# Fitting a Minibinder to an Arsenical Resistance Repressor

An exposed cysteine sits on a helix of our target, the arsenical resistance operon repressor from Eubacteriales, with two glutamates and an isoleucine close by. Facing that helix is the sheet of a 94-residue minibinder.

The target: MTEELPMVGRLPEFNEAEIRREVKRYKALGDETRLKMFRVLETGEHCVCELMEIFRLNQSLVSHHVKILENAGLVQGQRVGKFVYYHVVDGS

The starting binder: MLKVKVVVPTKDGMEEKELELPKSGLSLEELAKEVEKEIEKEYKNVKKVVVFVREDDKLTMARYENGKLKLLIGEENLKVNGKGQEIKVFVYPQ

Structure prediction before any mutation:
């Protein structure tokens, strides 16, 4: 009785777009500051100025980090009054 | 006297000023209300106030809006006395 082993020596079929998206997510979270920022945003939405105070970072650094998270689909900005608040995207 | 740095975030940056409050040992809500009261002398229609109190490596952050305080980070029952505390309050006008 012989049972065929699954996929030994074969590459699975890859969806290259999905692989690129997953790599982007890992790269976005592969920084200590960005991971901490993502964890803070999981607990509630914040604007850039609040993130500046929370992390003691200037505006350009916070905007840089948030943009990387946003480009990776991990967070999203929503306008509330005069400010943009960022929150974690559902399913992240 | 409680010295408080107040920040008014704007589209183009942040305006900072210092306030001295004649009270000490305030709750987070009391601090937010006192700062709101003082800032309303210069700014109409304060929409919300966010309090940051940092004690070394520990941050407490709370939002006061619509007469309600919501703790976002840290200790709900923190007393604010300025001793070993860096105090910053963000005030959001309309």
């Amino acid at each position: 009785m012989t049972e065929e082993l699954p996929m030994v020596g074969r590459l699975p079929e890859f969806n290259e777009a999905e692989i690129r998206r997953e790599v982007k997510r890992y790269k976005a979270l592969g920084d200590e500051t960005r991971l901490k920022m993502f964890r803070v945003l999981e607990t509630g939405e914040h604007c850039v100025c609040e993130l500046m105070e929370i992390f003691r970072l200037n505006q350009s650094l916070v905007s840089h980090h948030v943009k990387i998270l946003e480009n990776a689909g991990l967070v999203q900005g929503q306008r509330v009054g005069k400010f943009v608040y960022y929150h974690v995207v559902d399913g992240s | 006297m409680l010295k408080v740095k107040v920040v008014v975030p704007t589209k183009d940056g942040m305006e900072e000023k210092e306030l001295e409050l004649p009270k000490s040992g305030l709750s987070l809500e009391e601090l937010a209300k006192e700062v709101e009261k003082e800032i309303e002398k210069e700014y109409k229609n304060v929409k919300k106030v966010v309090v940051f109190v940092r004690e070394d490596d520990k941050l407490t952050m709370a939002r006061y809006e619509n007469g309600k305080l919501k703790l976002l980070i840290g200790e709900e029952n923190l007393k604010v006395n300025g001793k070993g505390q860096e105090i910053k309050v963000f005030v959001y006008p309309q």

Every structure and binding verdict here is computed rather than measured. Each mutant is made from the incumbent, the best design so far, and compared with it.

## Around the cysteine and its helix

The binder's P9, on strand 1, rests against target F83. What does P9→M do to binding? It enhances predicted binding, and the mutant becomes the incumbent. M9 keeps F83 and also reaches target C49, so the longer, flexible side chain probably covers more of this nonpolar patch.

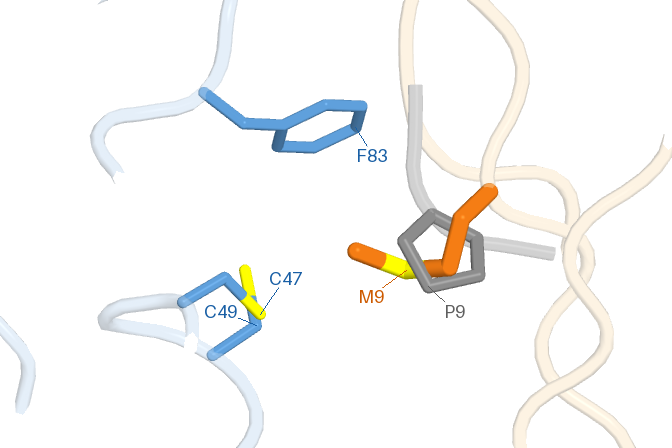
P9→M, with the old binder laid onto the new pose: old side chain gray, new one orange, and target C47, C49 and F83 blue. Throughout, dashed lines are the polar contacts of just the one model drawn; the text counts only contacts that most of the models share.

Binder E55, on strand 3, has no lasting contact with the target. Can E55→K out-bind the incumbent? No, the prediction is a tie, and ties are not carried forward. The lysine finds no steady partner either.

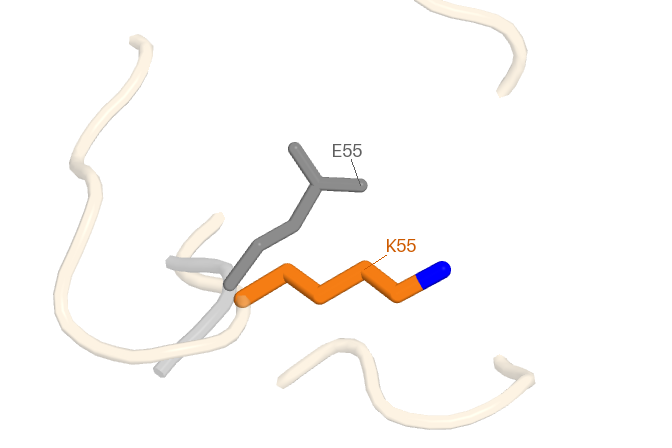
E55→K, with no target residue near enough to draw.

Binder F52 lies against target E50, E53 and I54, and binder Y92 hydrogen-bonds to E50. The binder's K70 grazes target T43, while its K33 makes no steady contact. How would you describe the impact of K33→E + F52→L + K70→V + Y92→H? Positive, by prediction, and all four are kept.

L52 retains target E53 and I54, while H92 hydrogen-bonds to both target E50 and Y85. Binder K48 gains a salt bridge to E50, and binder R63 bonds to the backbone of T43. Smaller side chains may let the sheet settle closer, but no single mutation can claim the credit.

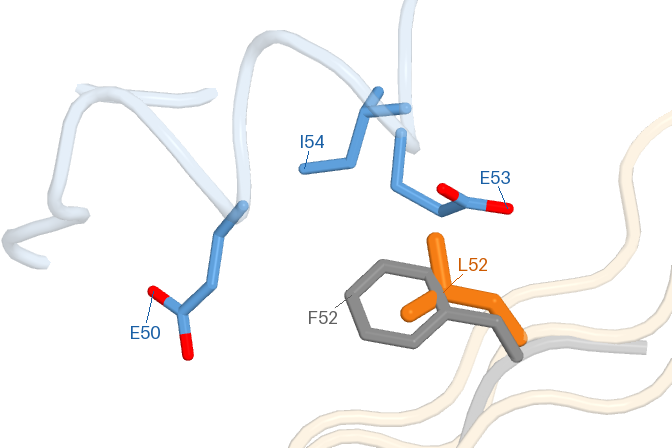
F52→L beside target E50, E53 and I54.

On strand 6, binder F90 spans target C49, E50 and E53. Does F90→V help or harm? It harms predicted binding badly, so F90 stays. Valine reaches only C49 and seems too short to replace a ring lying across both glutamates.

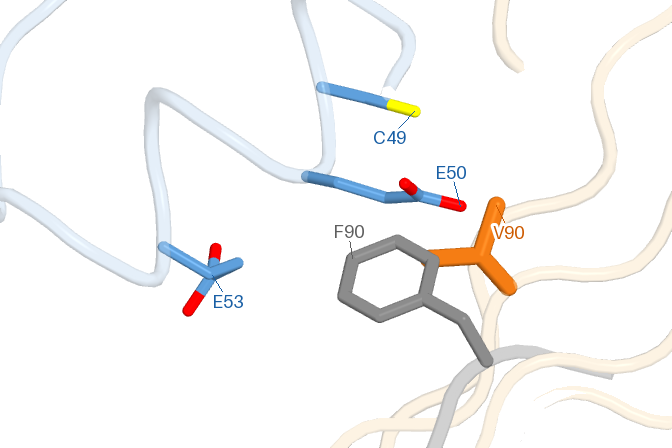
F90→V beside target C49, E50 and E53.

## The threonine and the flanking loops

Binder R63, on strand 4, hydrogen-bonds to target T43 and H46 and leans on T43 and G44. What does R63→A do to binding? It greatly impairs modelled binding. Alanine loses all these contacts, presumably for lack of reach and hydrogen-bond donors, and binder K48 loses its salt bridge.

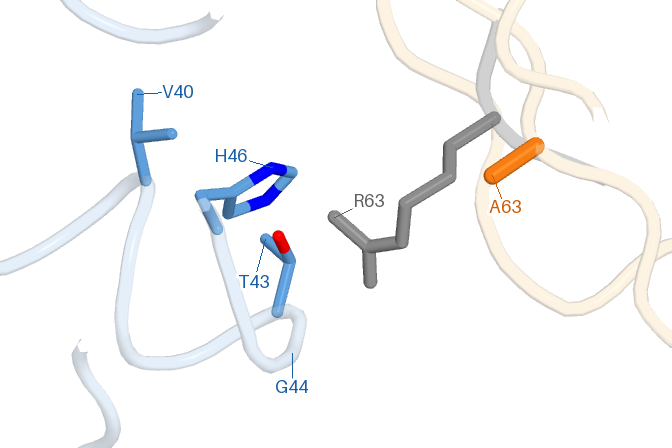
R63→A beside target V40, T43, G44 and H46.

In a binder loop, K11 just brushes target G81 and K82. Can K11→N beat the incumbent? No, it is predicted to tie. Asparagine skims the same residues and target V80, apparently trading one marginal contact for another.

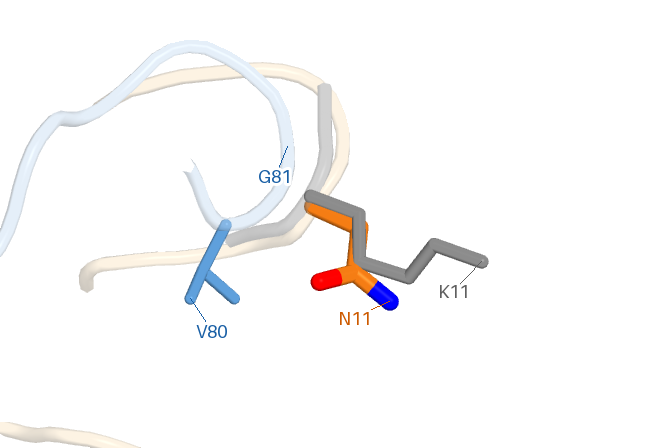
K11→N near target V80 and G81.

Binder L71, on strand 5, sits against target T43. What impact would you expect from L71→H? A negative one, the prediction says. Histidine still touches T43, though binder K48 loses its salt bridge. The rigid, polar ring may fit less comfortably, but the contacts do not settle the cause.

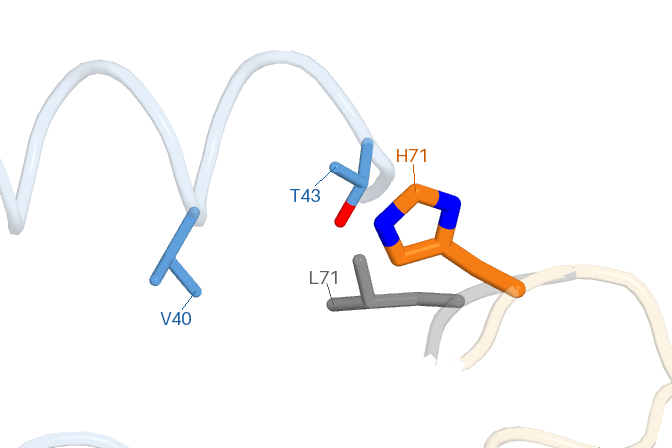
L71→H beside target V40 and T43.

Binder E86, on strand 6, forms a salt bridge with target R56. Is E86→D better, worse or the same? About the same in computed binding. The shorter aspartate loses the bridge, which suggests that this pairing contributes little.

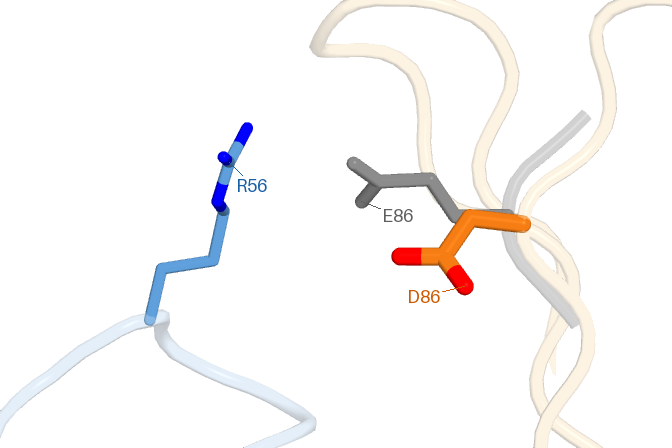
E86→D near target R56.

Return to binder R63 and its hydrogen bonds to target T43 and H46. Does R63→N help or harm? It does severe harm to predicted binding. Asparagine only grazes H46, and binder K48 again loses its bridge. Polarity without length appears insufficient.

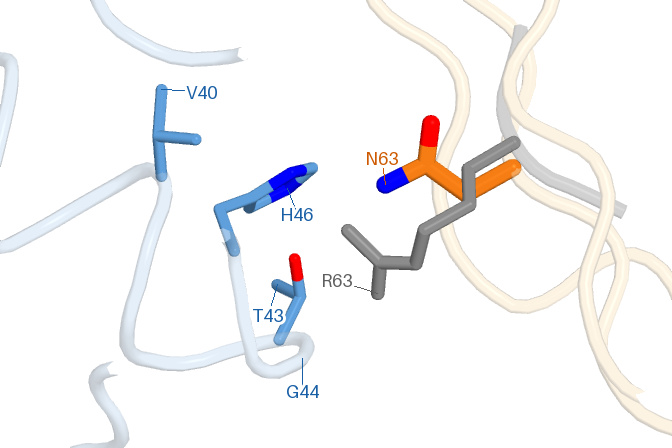
R63→N beside target V40, T43, G44 and H46.

## Across the binder's sheet

Binder M14, on strand 2, touches target C49 and F83. What does M14→L do? It leaves predicted binding essentially unchanged. Leucine keeps only F83, while binder M9 picks up target C47, perhaps making up the difference.

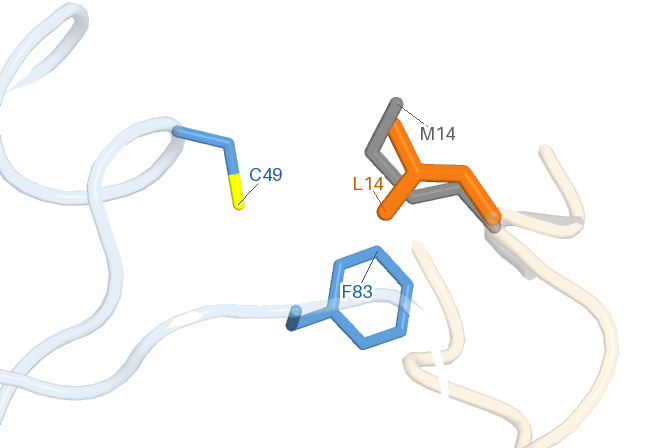
M14→L beside target C49 and F83.

Binder T10 brushes target F83, and binder V50 meets target H46. The binder's L52 and F90 together cover target C49, E50, E53 and I54. Can T10→F + V50→D + L52→K + F90→M out-bind the incumbent? No, it is predicted to fall far short. No reliable bound arrangement emerges, so there are no new contacts to read. Burying two charges is a plausible cause, though the four mutations cannot be separated.

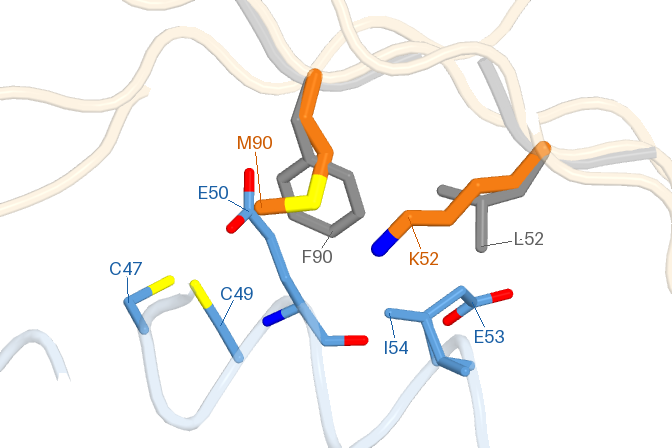
F90→M and L52→K, with the mutant laid onto the earlier design's pose, beside target C47, C49, E50, E53 and I54.

From a binder loop, D57 makes a salt bridge with target R56. How would you rate the impact of D57→G? Negligible, as modelled. Glycine gives up the contact, so this bridge too looks dispensable, perhaps because water competes for the charges.

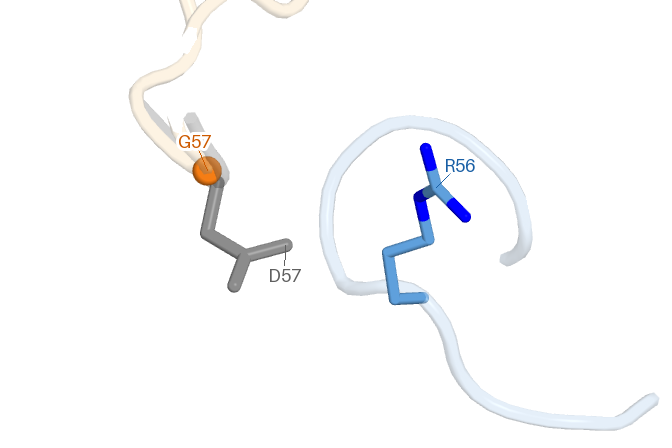
D57→G near target R56.

On strand 3, binder V50 rests on target H46. Is V50→I better, worse or the same? Better in predicted binding, and it becomes the incumbent. I50 lies against target E50, where its extra carbon may fill a gap. Binder H92 loses its hydrogen bond to target Y85, and binder K48 loses its bridge, so that bridge alone is unlikely to explain the earlier setbacks.

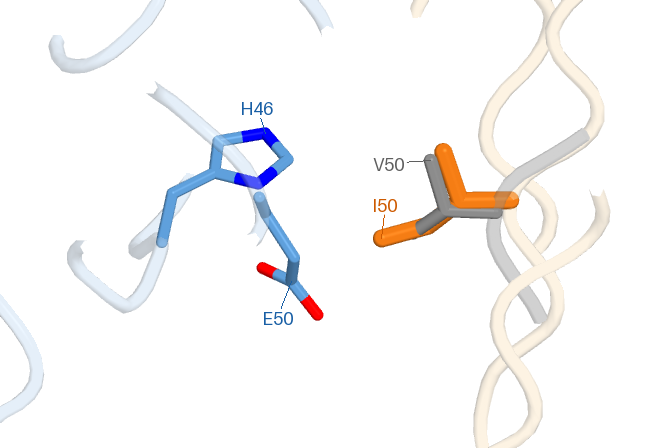
V50→I beside target H46 and E50.

## The rim and the strands within it

The binder's loop residue D56 has no steady target partner. Does D56→K help or harm? Neither, really, in the prediction. The new hydrogen bond to target R56 involves backbone, and the reversed charge brings no evident benefit.

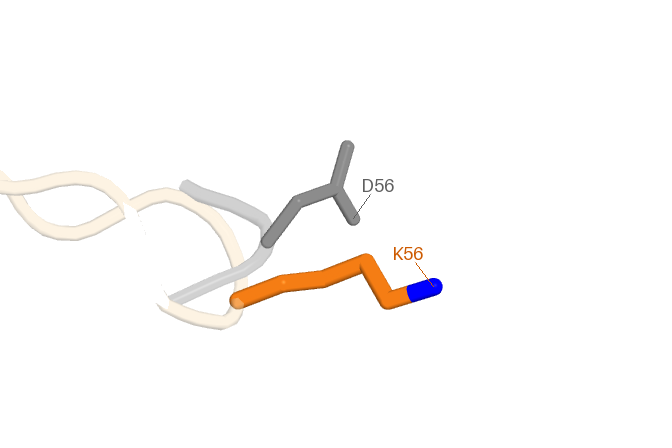
D56→K, with no target residue close enough to show.

Binder K11 now shares a backbone hydrogen bond with target K82. Binder R54 bonds to the backbone of target E53 and I54 and leans on target R56, while binder R63 and L71 both touch target T43. What does K11→N + R54→Y + R63→S + L71→Q do? It leaves modelled binding about where it was.

N11 keeps the backbone bond, and Y54 retains target I54 and R56. S63 loses contact, but Q71 now hydrogen-bonds to target T43 and H46. Glutamine may be taking over the arginine's job, although no mutant isolates that effect.

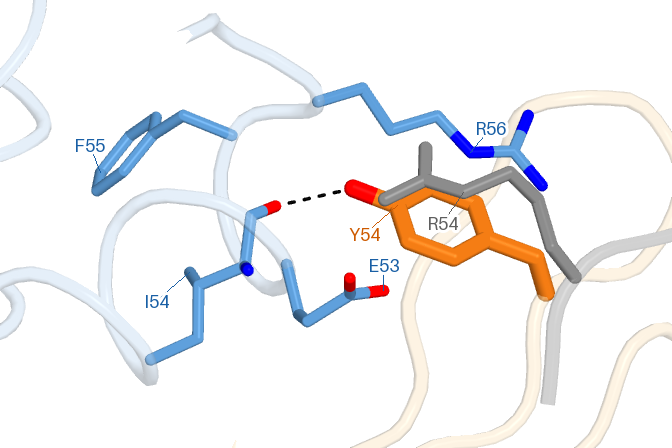
R54→Y beside target E53, I54, F55 and R56.

Binder I50 touches target E50, binder L52 touches target E53 and I54, and binder H92 engages target E50 and Y85. The binder's E33 has no steady contact. Can E33→K + I50→V + L52→F + H92→Y beat the incumbent? No, its predicted binding is far weaker.

V50 scarcely reaches target E50, F52 spreads onto it, and Y92 misses Y85. Binder R63 leaves T43 for target E45 and E50. Together, these restored starting residues seem to seat the sheet less well.

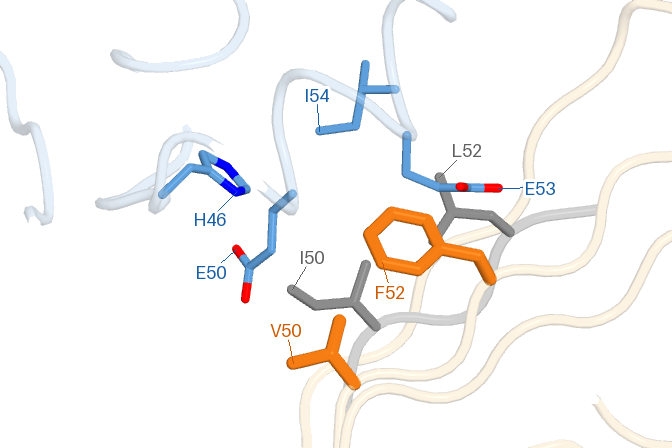
L52→F and I50→V beside target H46, E50, E53 and I54.

Binder E86 and K88 form salt bridges with target R56 and E53, respectively. Binder L71 meets target T43, and binder H92 bonds to target E50. What is the impact of L71→A + E86→W + K88→F + H92→N? Negligible, by computation. A71 still touches T43, both new rings lie against E53, and N92 bonds to target Y85. Binder R63 trades its hydrogen bonds with T43 for one to the backbone of target E45. The gains may offset the losses.

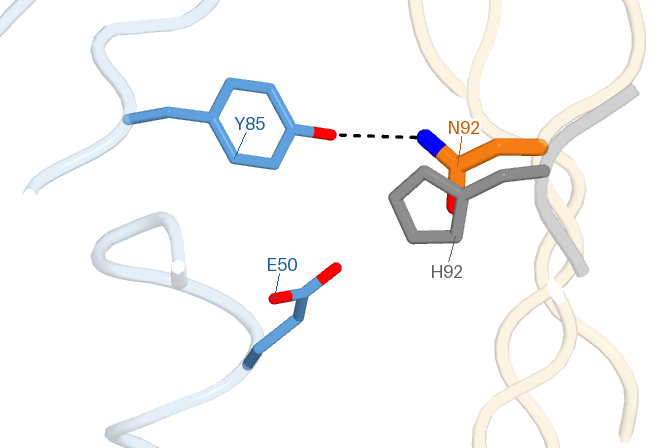
H92→N beside target E50 and Y85.

Binder I73, on strand 5, only skims target V40. Is I73→L better, worse or the same? The same, as predicted. Leucine makes no lasting contact, and there was probably little to lose.

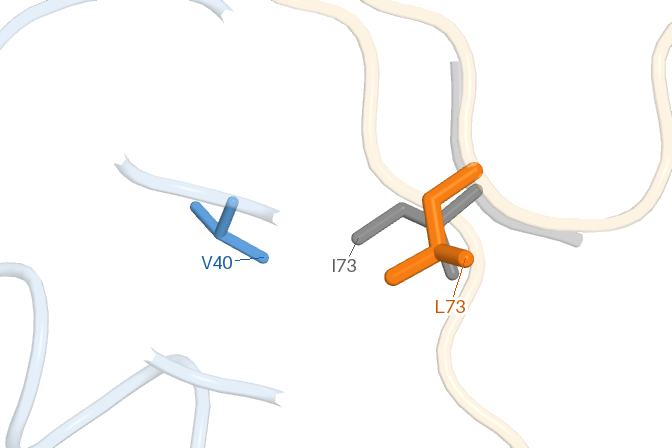
I73→L near target V40.

## The whole interface

The best design carries P9→M + K33→E + V50→I + F52→L + K70→V + Y92→H. It is predicted to bind far better than the starting binder, with a confidently modelled interface.

Its sequence: MLKVKVVVMTKDGMEEKELELPKSGLSLEELAEEVEKEIEKEYKNVKKVIVLVREDDKLTMARYENGKLVLLIGEENLKVNGKGQEIKVFVHPQ

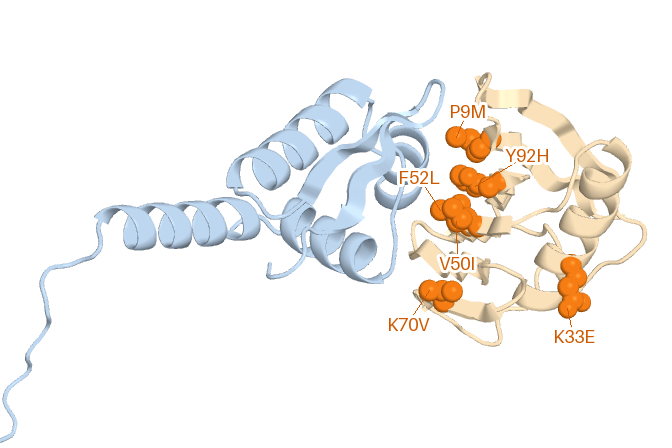
The final complex, with the target pale blue, the binder pale orange and side chains that differ from the start as orange spheres.

So what does this target want? The predictions favor nonpolar cover for its helix, even over the glutamates: an aromatic ring at binder position 90, isoleucine at 50, and methionine at 9 reaching target C49 and F83. Binder L52 and H92 are favored too, though only as part of a group. Target T43 and H46 appear to need a hydrogen-bonding partner with enough reach, supplied by binder R63 or possibly by glutamine at 71.

The predictions argue against shrinking binder F90 to valine, shortening R63 without a replacement partner, placing histidine at 71 and, less certainly, putting charges at 50 and 52. They are largely indifferent to the loop mutations tried and to losing either salt bridge with target R56.